Target, the bacterial HTH-type transcriptional regulator SinR: MLAIGKTIKEFRQLRGLSLNQVAEEANMDKSYLSKIENEKRDPSLSSLSRISKALNVPLNILILMCEEPSDSPFSEFTESLKSIAREIVKSESTA

Starting design, a 65-residue minibinder: SPELLRAFKSLRRRLRKIRRDLIGTFERLKANDPAFGPADEAEYYDVLGVADILIRFAEAGIAAQ

This is the structural model for those sequences.
């Protein structure tokens, strides 16, 4: 199951952005974005692209963050990269 | 900001280490693990791509300071 809404909310909060700020930048209704973040609506690909740009986070990074930990030999690398992605986003936002 | 410059340089260093270790793990598994297959190799390339993207972000952060 892809929990993209929780990830969107997490990165919005790391960026220090309000729901309204992201909705305005993404050119979408605040209520629609709220439903996406609370996983009450599945976002369209177009909506995901606009949200990604508004958060200044590449879409493939957002998708990575949604992936569940696995038993693969690369899972520890993936989890480390997720942690660093959060640090980069936080560092860019404090500038 | 000297603090942000140091932070981005530290992140780049950590990402480069992760990337190097990832490559080493891939080479070892491909050479030695009979269970290592196409799905594992595809996952490796996906993870490597993410590492490279994050390195570019860290480099952009360094350049912006």
């Amino acid at each position: 199951m892809l929990a993209i809404g929780k990830t969107i909310k997490e990165f919005r909060q790391l960026r220090g952005l309000s729901l309204n700020q992201v909705a305005e930048e993404a050119n979408m209704d605040k209520s629609y974005l709220s439903k996406i973040e609370n996983e009450k609506r599945d976002p369209s690909l177009s909506s995901l692209s606009r949200i990604s740009k508004a958060l200044n986070v590449p879409l493939n990074i957002l998708i990575l963050m949604c992936e569940e930990p696995s038993d693969s030999p690369f899972s520890e690398f993936t989890e480390s990269l997720k942690s660093i992605a959060r640090e980069i986003v936080k560092s860019e936002s404090t500038a | 900001s000297p603090e942000l410059l140091r932070a981005f340089k530290s992140l780049r260093r950590r990402l480069r280490k992760i990337r190097r270790d990832l490559i080493g793990t891939f080479e070892r598994l491909k050479a030695n693990d009979p269970a290592f297959g196409p799905a594992d190799e595809a996952e490796y390339y996906d993870v490597l791509g993410v590492a490279d993207i994050l390195i570019r972000f860290a480099e952009a952060g360094i350049a912006a300071q």

The site was a largely helical, hydrophobic surface of SinR. The binder's first helix ran along it from target A95, past I88, I84 and L81, to the aromatic pair F77 and F74, with binder R14 forming a salt bridge to target E87. The second helix ran back from target S72 and F74, over L81, L64 and I61, to P58. All structures and outcomes described here were computed predictions, and none was tested experimentally.

Trial 1 made the substitution E27R, which was predicted to be neutral. Position 27 in the binder's first helix had no lasting contact with SinR as either glutamate or arginine, so the reversed charge probably had little to act on. The starting design remained the running best.

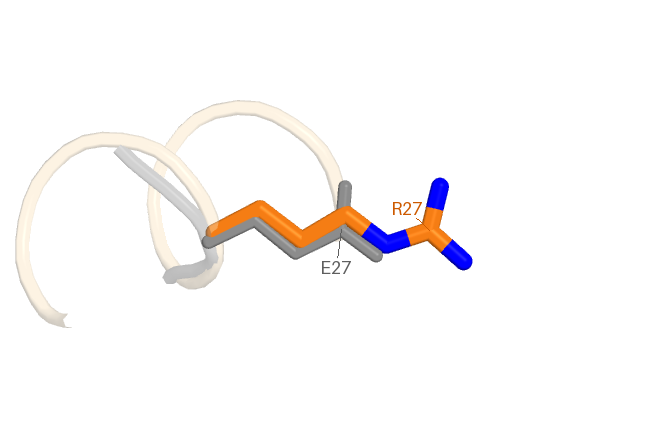
Binder E27R, with no target residue near enough to draw; close-ups show the old side chain in gray, the new one in orange and target residues in blue. Here and below, any dashes link polar atoms that lie close in one sampled model; the discussion ignores those that don't recur across predictions.

F8G, in trial 2, came out level with the start and was not kept. Glycine gave up the ring that had rested against target S91 and E92, and binder L54 lost touch with target I88. Meanwhile, binder E43 gained a hydrogen bond to target S70 and binder I53 reached target N60, which may have offset the losses.

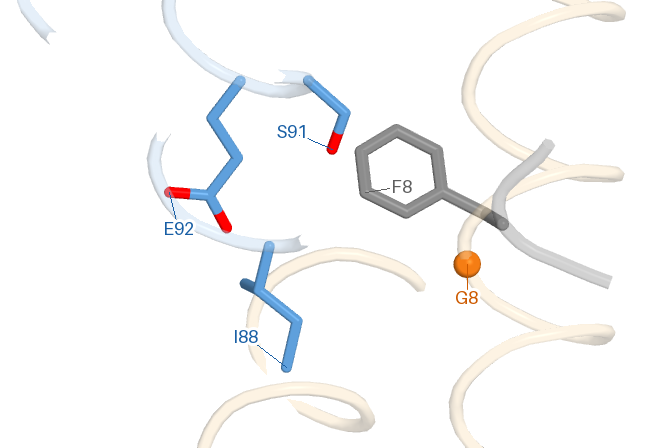
Binder F8G beside target I88, S91 and E92.

Trial 3 tried L11H, with no real change in the prediction. Histidine lay against target E87 and I88, as leucine had, and added a hydrogen bond to target S91. This first-helix position evidently had room for a polar group, but the new bond brought no clear advantage, and leucine stayed.

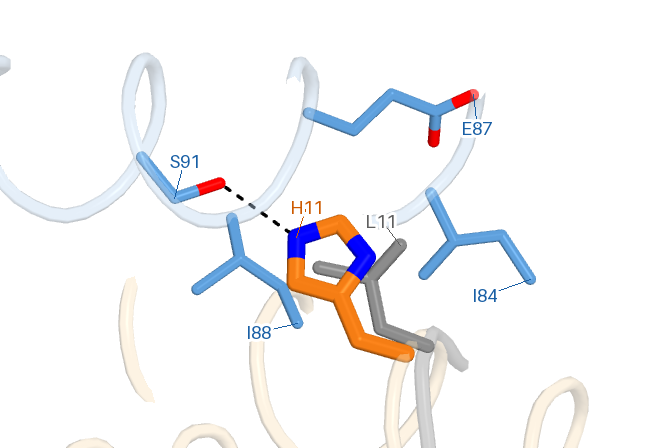
Binder L11H with target I84, E87, I88 and S91.

Trial 4 combined L11E with F57L and came out ahead in the prediction. Binder E11 kept the contacts with target E87 and I88, added I84 and hydrogen-bonded to S91. Glutamate can lay its methylene groups against hydrophobic neighbors while its tip accepts a hydrogen bond, although here it also brought a negative charge close to that of target E87. On the second helix, binder L57 touched target P58 and I88 just as phenylalanine had, and elsewhere binder L4 picked up target T94. Neither substitution was tested alone, so the credit belonged to the pair, and both entered the running best.

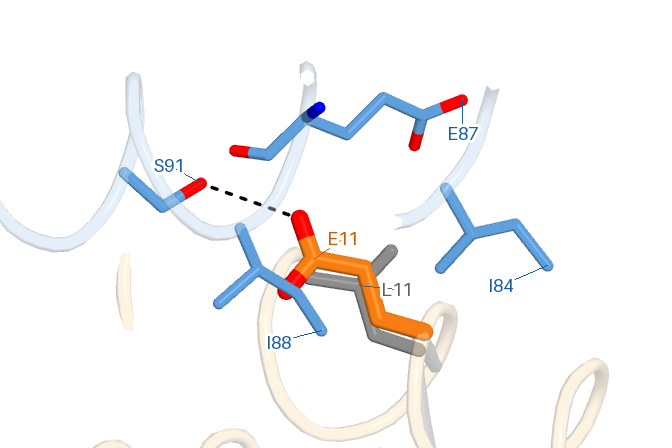
Binder L11E among target I84, E87, I88 and S91.

In trial 5, V50A was predicted to be beneficial. In the running best, this second-helix valine had leaned on target L81, whereas alanine met target L64 instead. Alanine favors a helix more than the beta-branched valine does, and its small size may have let the helix settle more comfortably against SinR. A50 was carried forward.

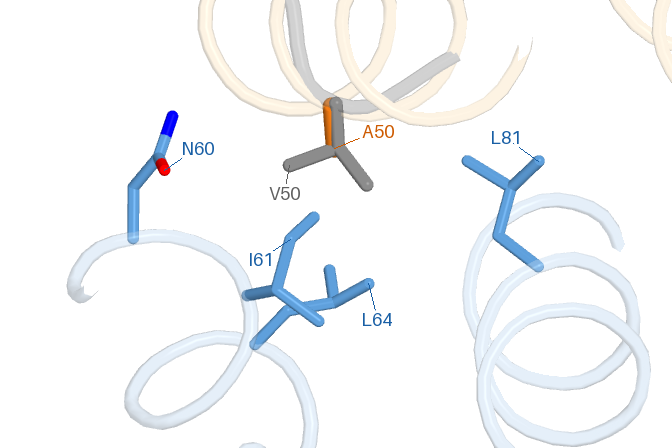
Binder V50A with target N60, I61, L64 and L81.

Trial 6 introduced I53T, and the prediction put it ahead of the running best. Isoleucine, one turn along from binder A50, had sat against target P58, N60 and I61. Threonine held on to P58 and I61 and formed a hydrogen bond with N60. Having both a methyl and a hydroxyl, it plausibly suited a patch where an amide lay beside hydrophobic side chains. T53 joined E11, A50 and L57 in the running best.

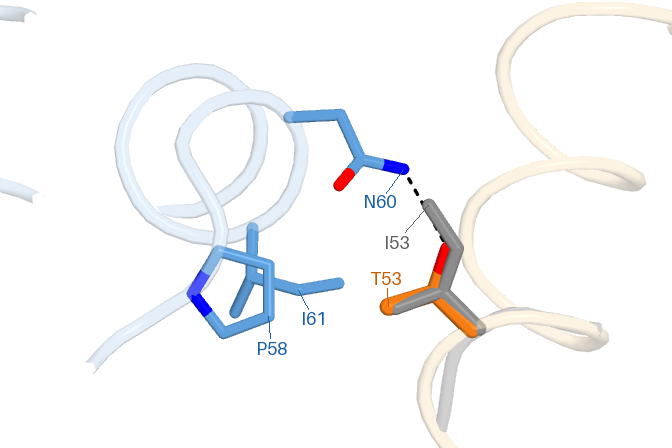
Binder I53T next to target P58, N60 and I61.

R14M and F36V, made together in trial 7, were predicted to be neutral. Binder M14 still touched target I84 but could not form arginine's salt bridge with E87. In the binder's loop, valine no longer made phenylalanine's steady contact with target F74, although binder F26 now met that ring and may have compensated. Neither lost interaction seemed essential in this setting, but the pair was not adopted.

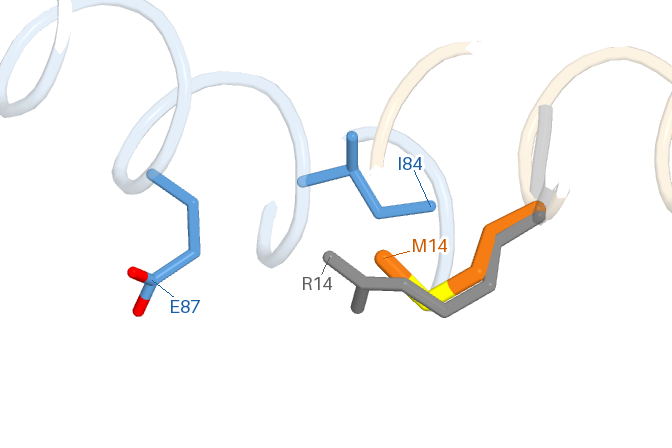
Binder R14M facing target I84 and E87.

Trial 8, E43D, finished even with the running best and was set aside. The shorter acid on the second helix preserved both the hydrogen bond to target S72 and the contact with F74, which probably explained the tolerance. New contacts from binder F26 to target F74 and from binder T53 to target N60 made no evident difference.

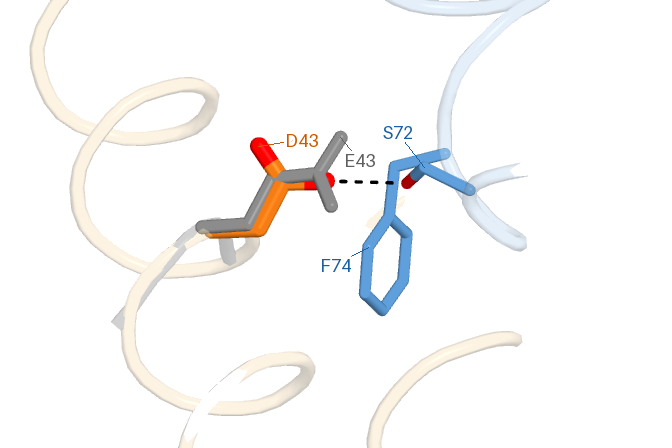
Binder E43D near target S72 and F74.

The prediction was also neutral for D21F in trial 9. Aspartate and phenylalanine at this first-helix position both lay against target F77. An aromatic ring might seem the more natural partner for F77, but it reached no additional target residue, and the running best retained D21.

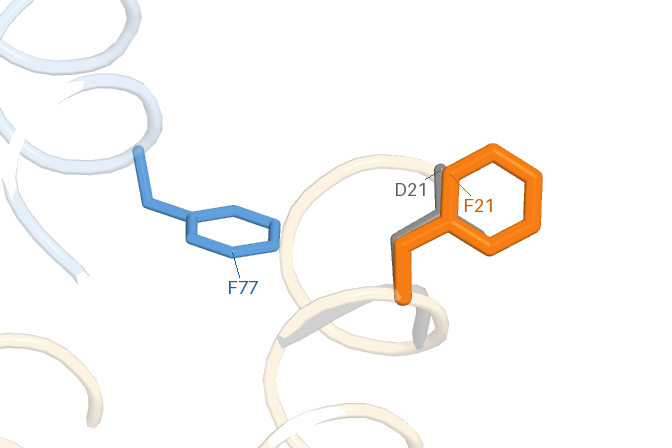
Binder D21F alongside target F77.

Trial 10 shortened a first-helix side chain with L22V and came out level. Valine still reached both target F74 and F77. Around it, binder I18 gained contact with target F77, and binder T25 and F26 with target F74, suggesting that the neighbors could adjust to a smaller hydrophobic residue. The substitution was not kept.

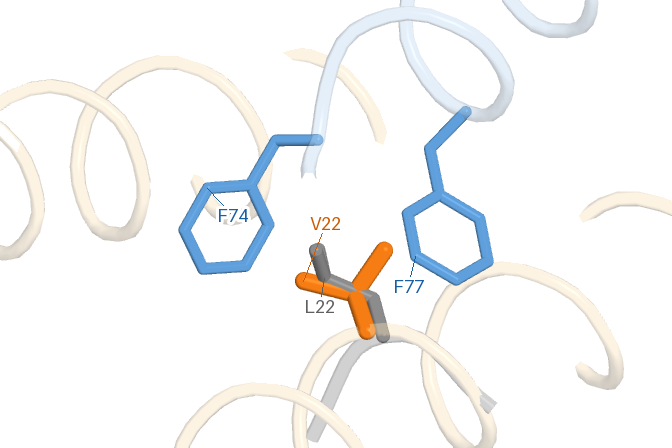
Binder L22V with target F74 and F77.

L4I followed in trial 11 and was predicted to be neutral. Near the binder's N-terminus, leucine had touched target S91, T94 and A95, while isoleucine touched only T94 and A95. The contact with S91 apparently mattered little at this edge of the interface, and L4 stayed.

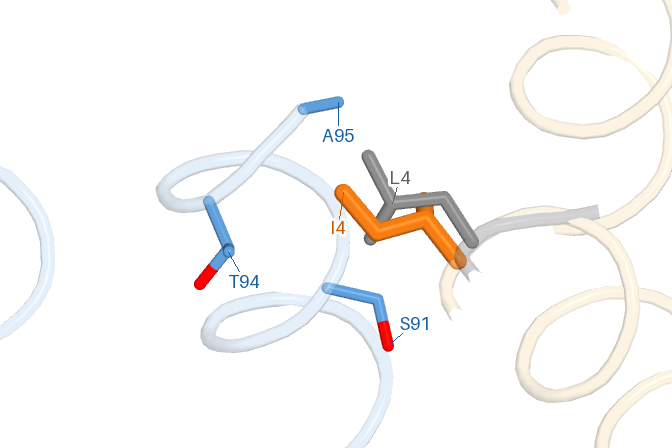
Binder L4I near target S91, T94 and A95.

In trial 12, L15A left the prediction essentially unchanged. Leucine in the first helix had rested on target I84, which alanine only grazed, and binder E11 also lost contact with that residue. Binder L54 reached I84 instead, while binder I18 gained target F77. This redistribution may have covered for the missing bulk, but the running best stayed as it was.

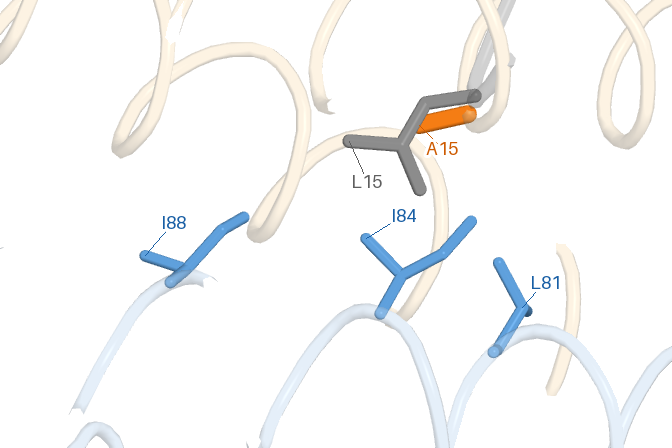
Binder L15A opposite target L81, I84 and I88.

Trial 13 made V47T, which came out neither ahead nor behind. Valine on the second helix had only brushed target F74, F77, T78 and L81. Threonine, similar in shape but more polar, made a definite contact with T78, while binder A50 lost its contact with target L64. The exchange appeared roughly even, and V47 was retained.

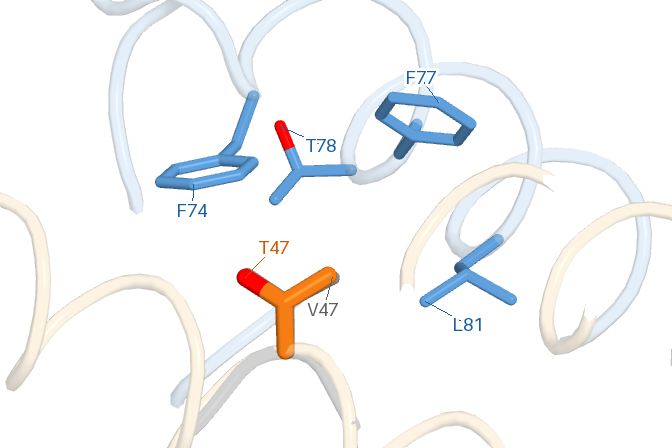
Binder V47T amid target F74, F77, T78 and L81.

With L4P, trial 14 gave a neutral prediction. Proline kept leucine's contact with target A95 and gave up S91 and T94. Proline is often tolerated in the first turn of a helix, where its missing backbone NH is not needed for helical hydrogen bonding, and that probably applied here. It was not carried forward.

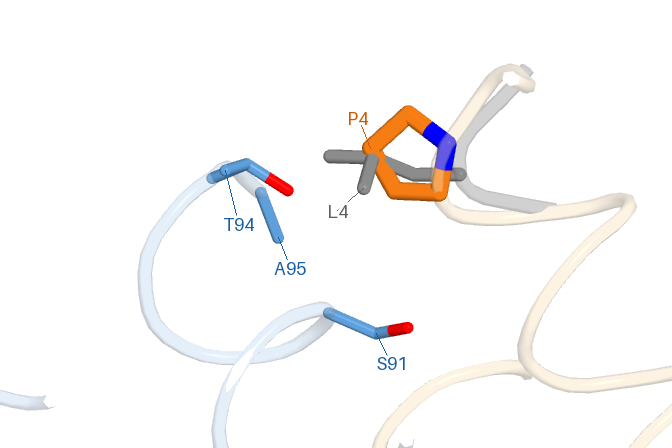
Binder L4P beside target S91, T94 and A95.

Trial 15 paired A51F with A58V and came out behind in the prediction. Both enlarged alanines on the second helix. Binder F51 reached target F77 as well as L81, and binder V58 made full contact with target I88, which alanine had only skimmed. The surroundings shifted too: binder I18 traded target L81 for F77, binder A50 traded target L64 for L81, and binder L4 lost target T94. The extra bulk may have disturbed an already close fit, although the cost could not be assigned to either substitution. Both were dropped.

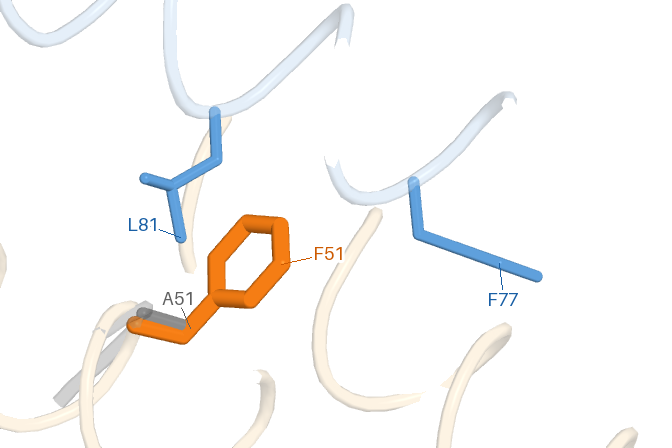
Binder A51F with target F77 and L81.

R14P and L57F, in trial 16, were predicted to be strongly deleterious. Binder P14 lost the salt bridge to target E87 and scarcely reached I84. Binder F57 kept target P58 and I88 and added N56 and E92. Near the N-terminus, binder L4 exchanged target T94 for E92, and binder F8 exchanged target S91 for I88. A proline well inside the first helix was the likelier culprit, since it would interrupt backbone hydrogen bonding, and trial 7 had lost the same salt bridge without evident cost. Still, L57F undid part of trial 4 and could have contributed. Neither was kept.

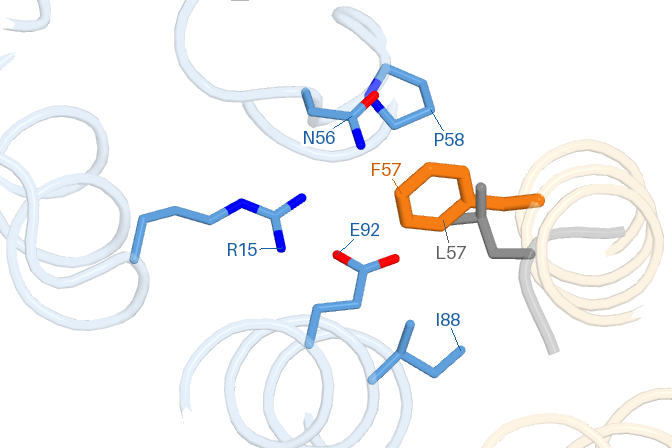
Binder L57F with target R15, N56, P58, I88 and E92.

Trial 17 combined E11A with L57R and came out level with the running best. Binder A11 touched only target I88, giving up I84, E87 and the hydrogen bond to S91, but also removing the like-charge pairing with E87. Binder R57 kept target P58, lost I88, and gained a salt bridge to E92 and a hydrogen bond to the backbone of N56, while approaching the positive charge of target R15. Gains and losses may have cancelled within or between the two positions. E11 and L57 remained.

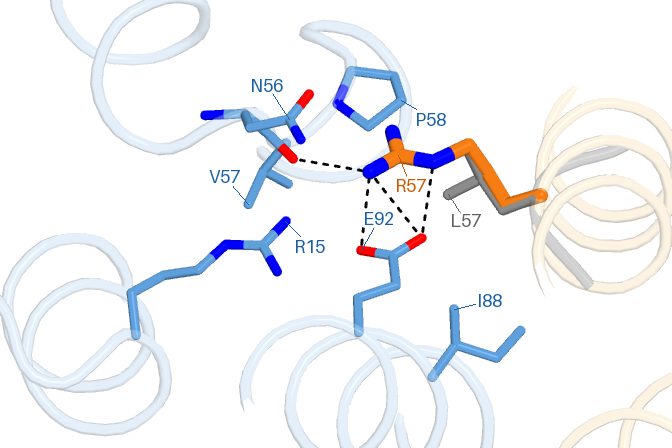
Binder L57R with target R15, N56, V57, P58, I88 and E92.

In trial 18, T25W and V47Q together were predicted to be deleterious. Binder W25 kept threonine's contact with target F77, added F74 and hydrogen-bonded to the backbone of P73. Binder Q47 replaced valine's glancing contacts with firmer ones to target F74 and T78, hydrogen-bonding to T78 and to the F74 backbone. Binder F26 also reached target F74. These added contacts did not explain the result, though crowding or the cost of burying a polar amide might have played a part. The pair was discarded.

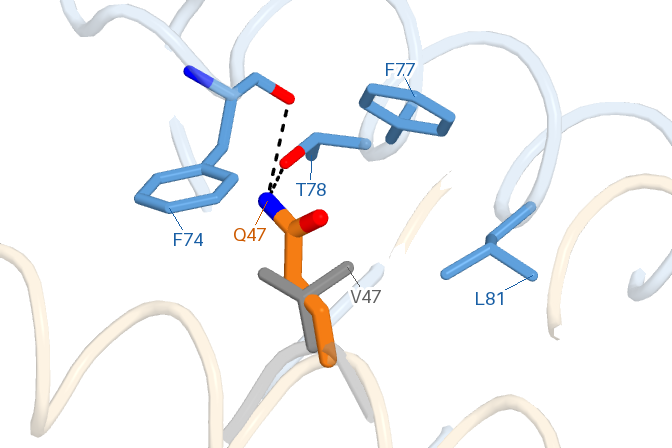
Binder V47Q among target F74, F77, T78 and L81.

Trial 19 made R14Y and L54V, and the design came out far behind in the prediction. Binder Y14 stayed against target I84 without the salt bridge to E87. On the second helix, L54 had spanned target I61, L81, A85 and I88, whereas valine reached only A85. Binder E11 also slipped off target E87 and I88, and binder L4 off target T94, while binder T53 gained contact with target N60. Because the salt bridge had seemed dispensable in trial 7, an underfilled hydrophobic pocket around binder position 54 was the more plausible cause, though an effect of tyrosine could not be excluded. Neither substitution was kept.

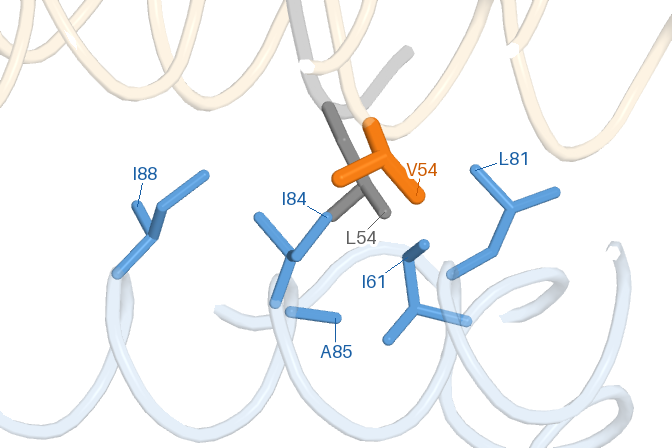
Binder L54V facing target I61, L81, I84, A85 and I88.

The best design overall was the one from trial 6, carrying L11E, V50A, I53T and F57L. It came out far ahead of the starting design in the prediction, and its interface was modelled with confidence.

Final design: SPELLRAFKSERRRLRKIRRDLIGTFERLKANDPAFGPADEAEYYDVLGAADTLIRLAEAGIAAQ

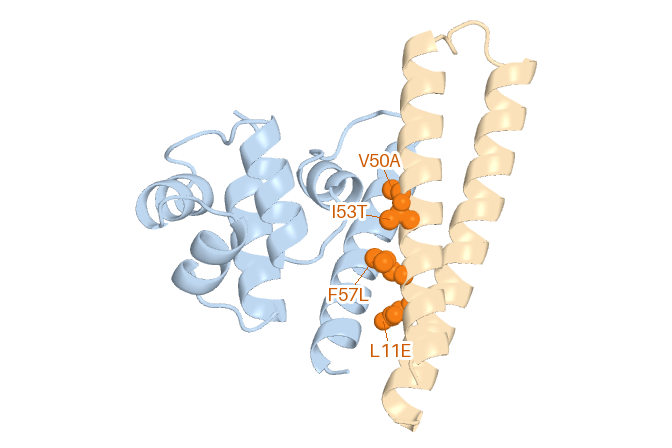
The whole final complex, with the target in pale blue, the binder in pale orange and side chains that differ from the start as orange spheres.

Taken together, the predictions favored a binder that covered SinR's hydrophobic surface with side chains of fitting size. Binder L54 spanned the pocket formed by target I61, L81, A85 and I88, and appeared to need leucine's reach. Binder L15, I18 and L22 lined the stretch from target I84 to F74, with binder F36 and Y44 also against F74 and an acid at binder position 43 hydrogen-bonding to target S72. This part was forgiving, as smaller residues at binder positions 15, 22 and 36 were tolerated in separate trials, as were changes at the outlying positions 4 and 8.

The clearest predicted preferences, each shown by a single substitution, were for a small alanine at binder position 50 and for threonine at 53, where it could hydrogen-bond to target N60. Binder E11 and L57 were favored as a pair, although alanine and arginine at those positions did about as well together. The predictions argued against proline within the first helix, a shortened side chain at binder position 54, added bulk at 51 and 58, and tryptophan at 25 with glutamine at 47, though each warning came from a paired trial. Extra contacts or hydrogen bonds alone were no reliable sign of better predicted binding.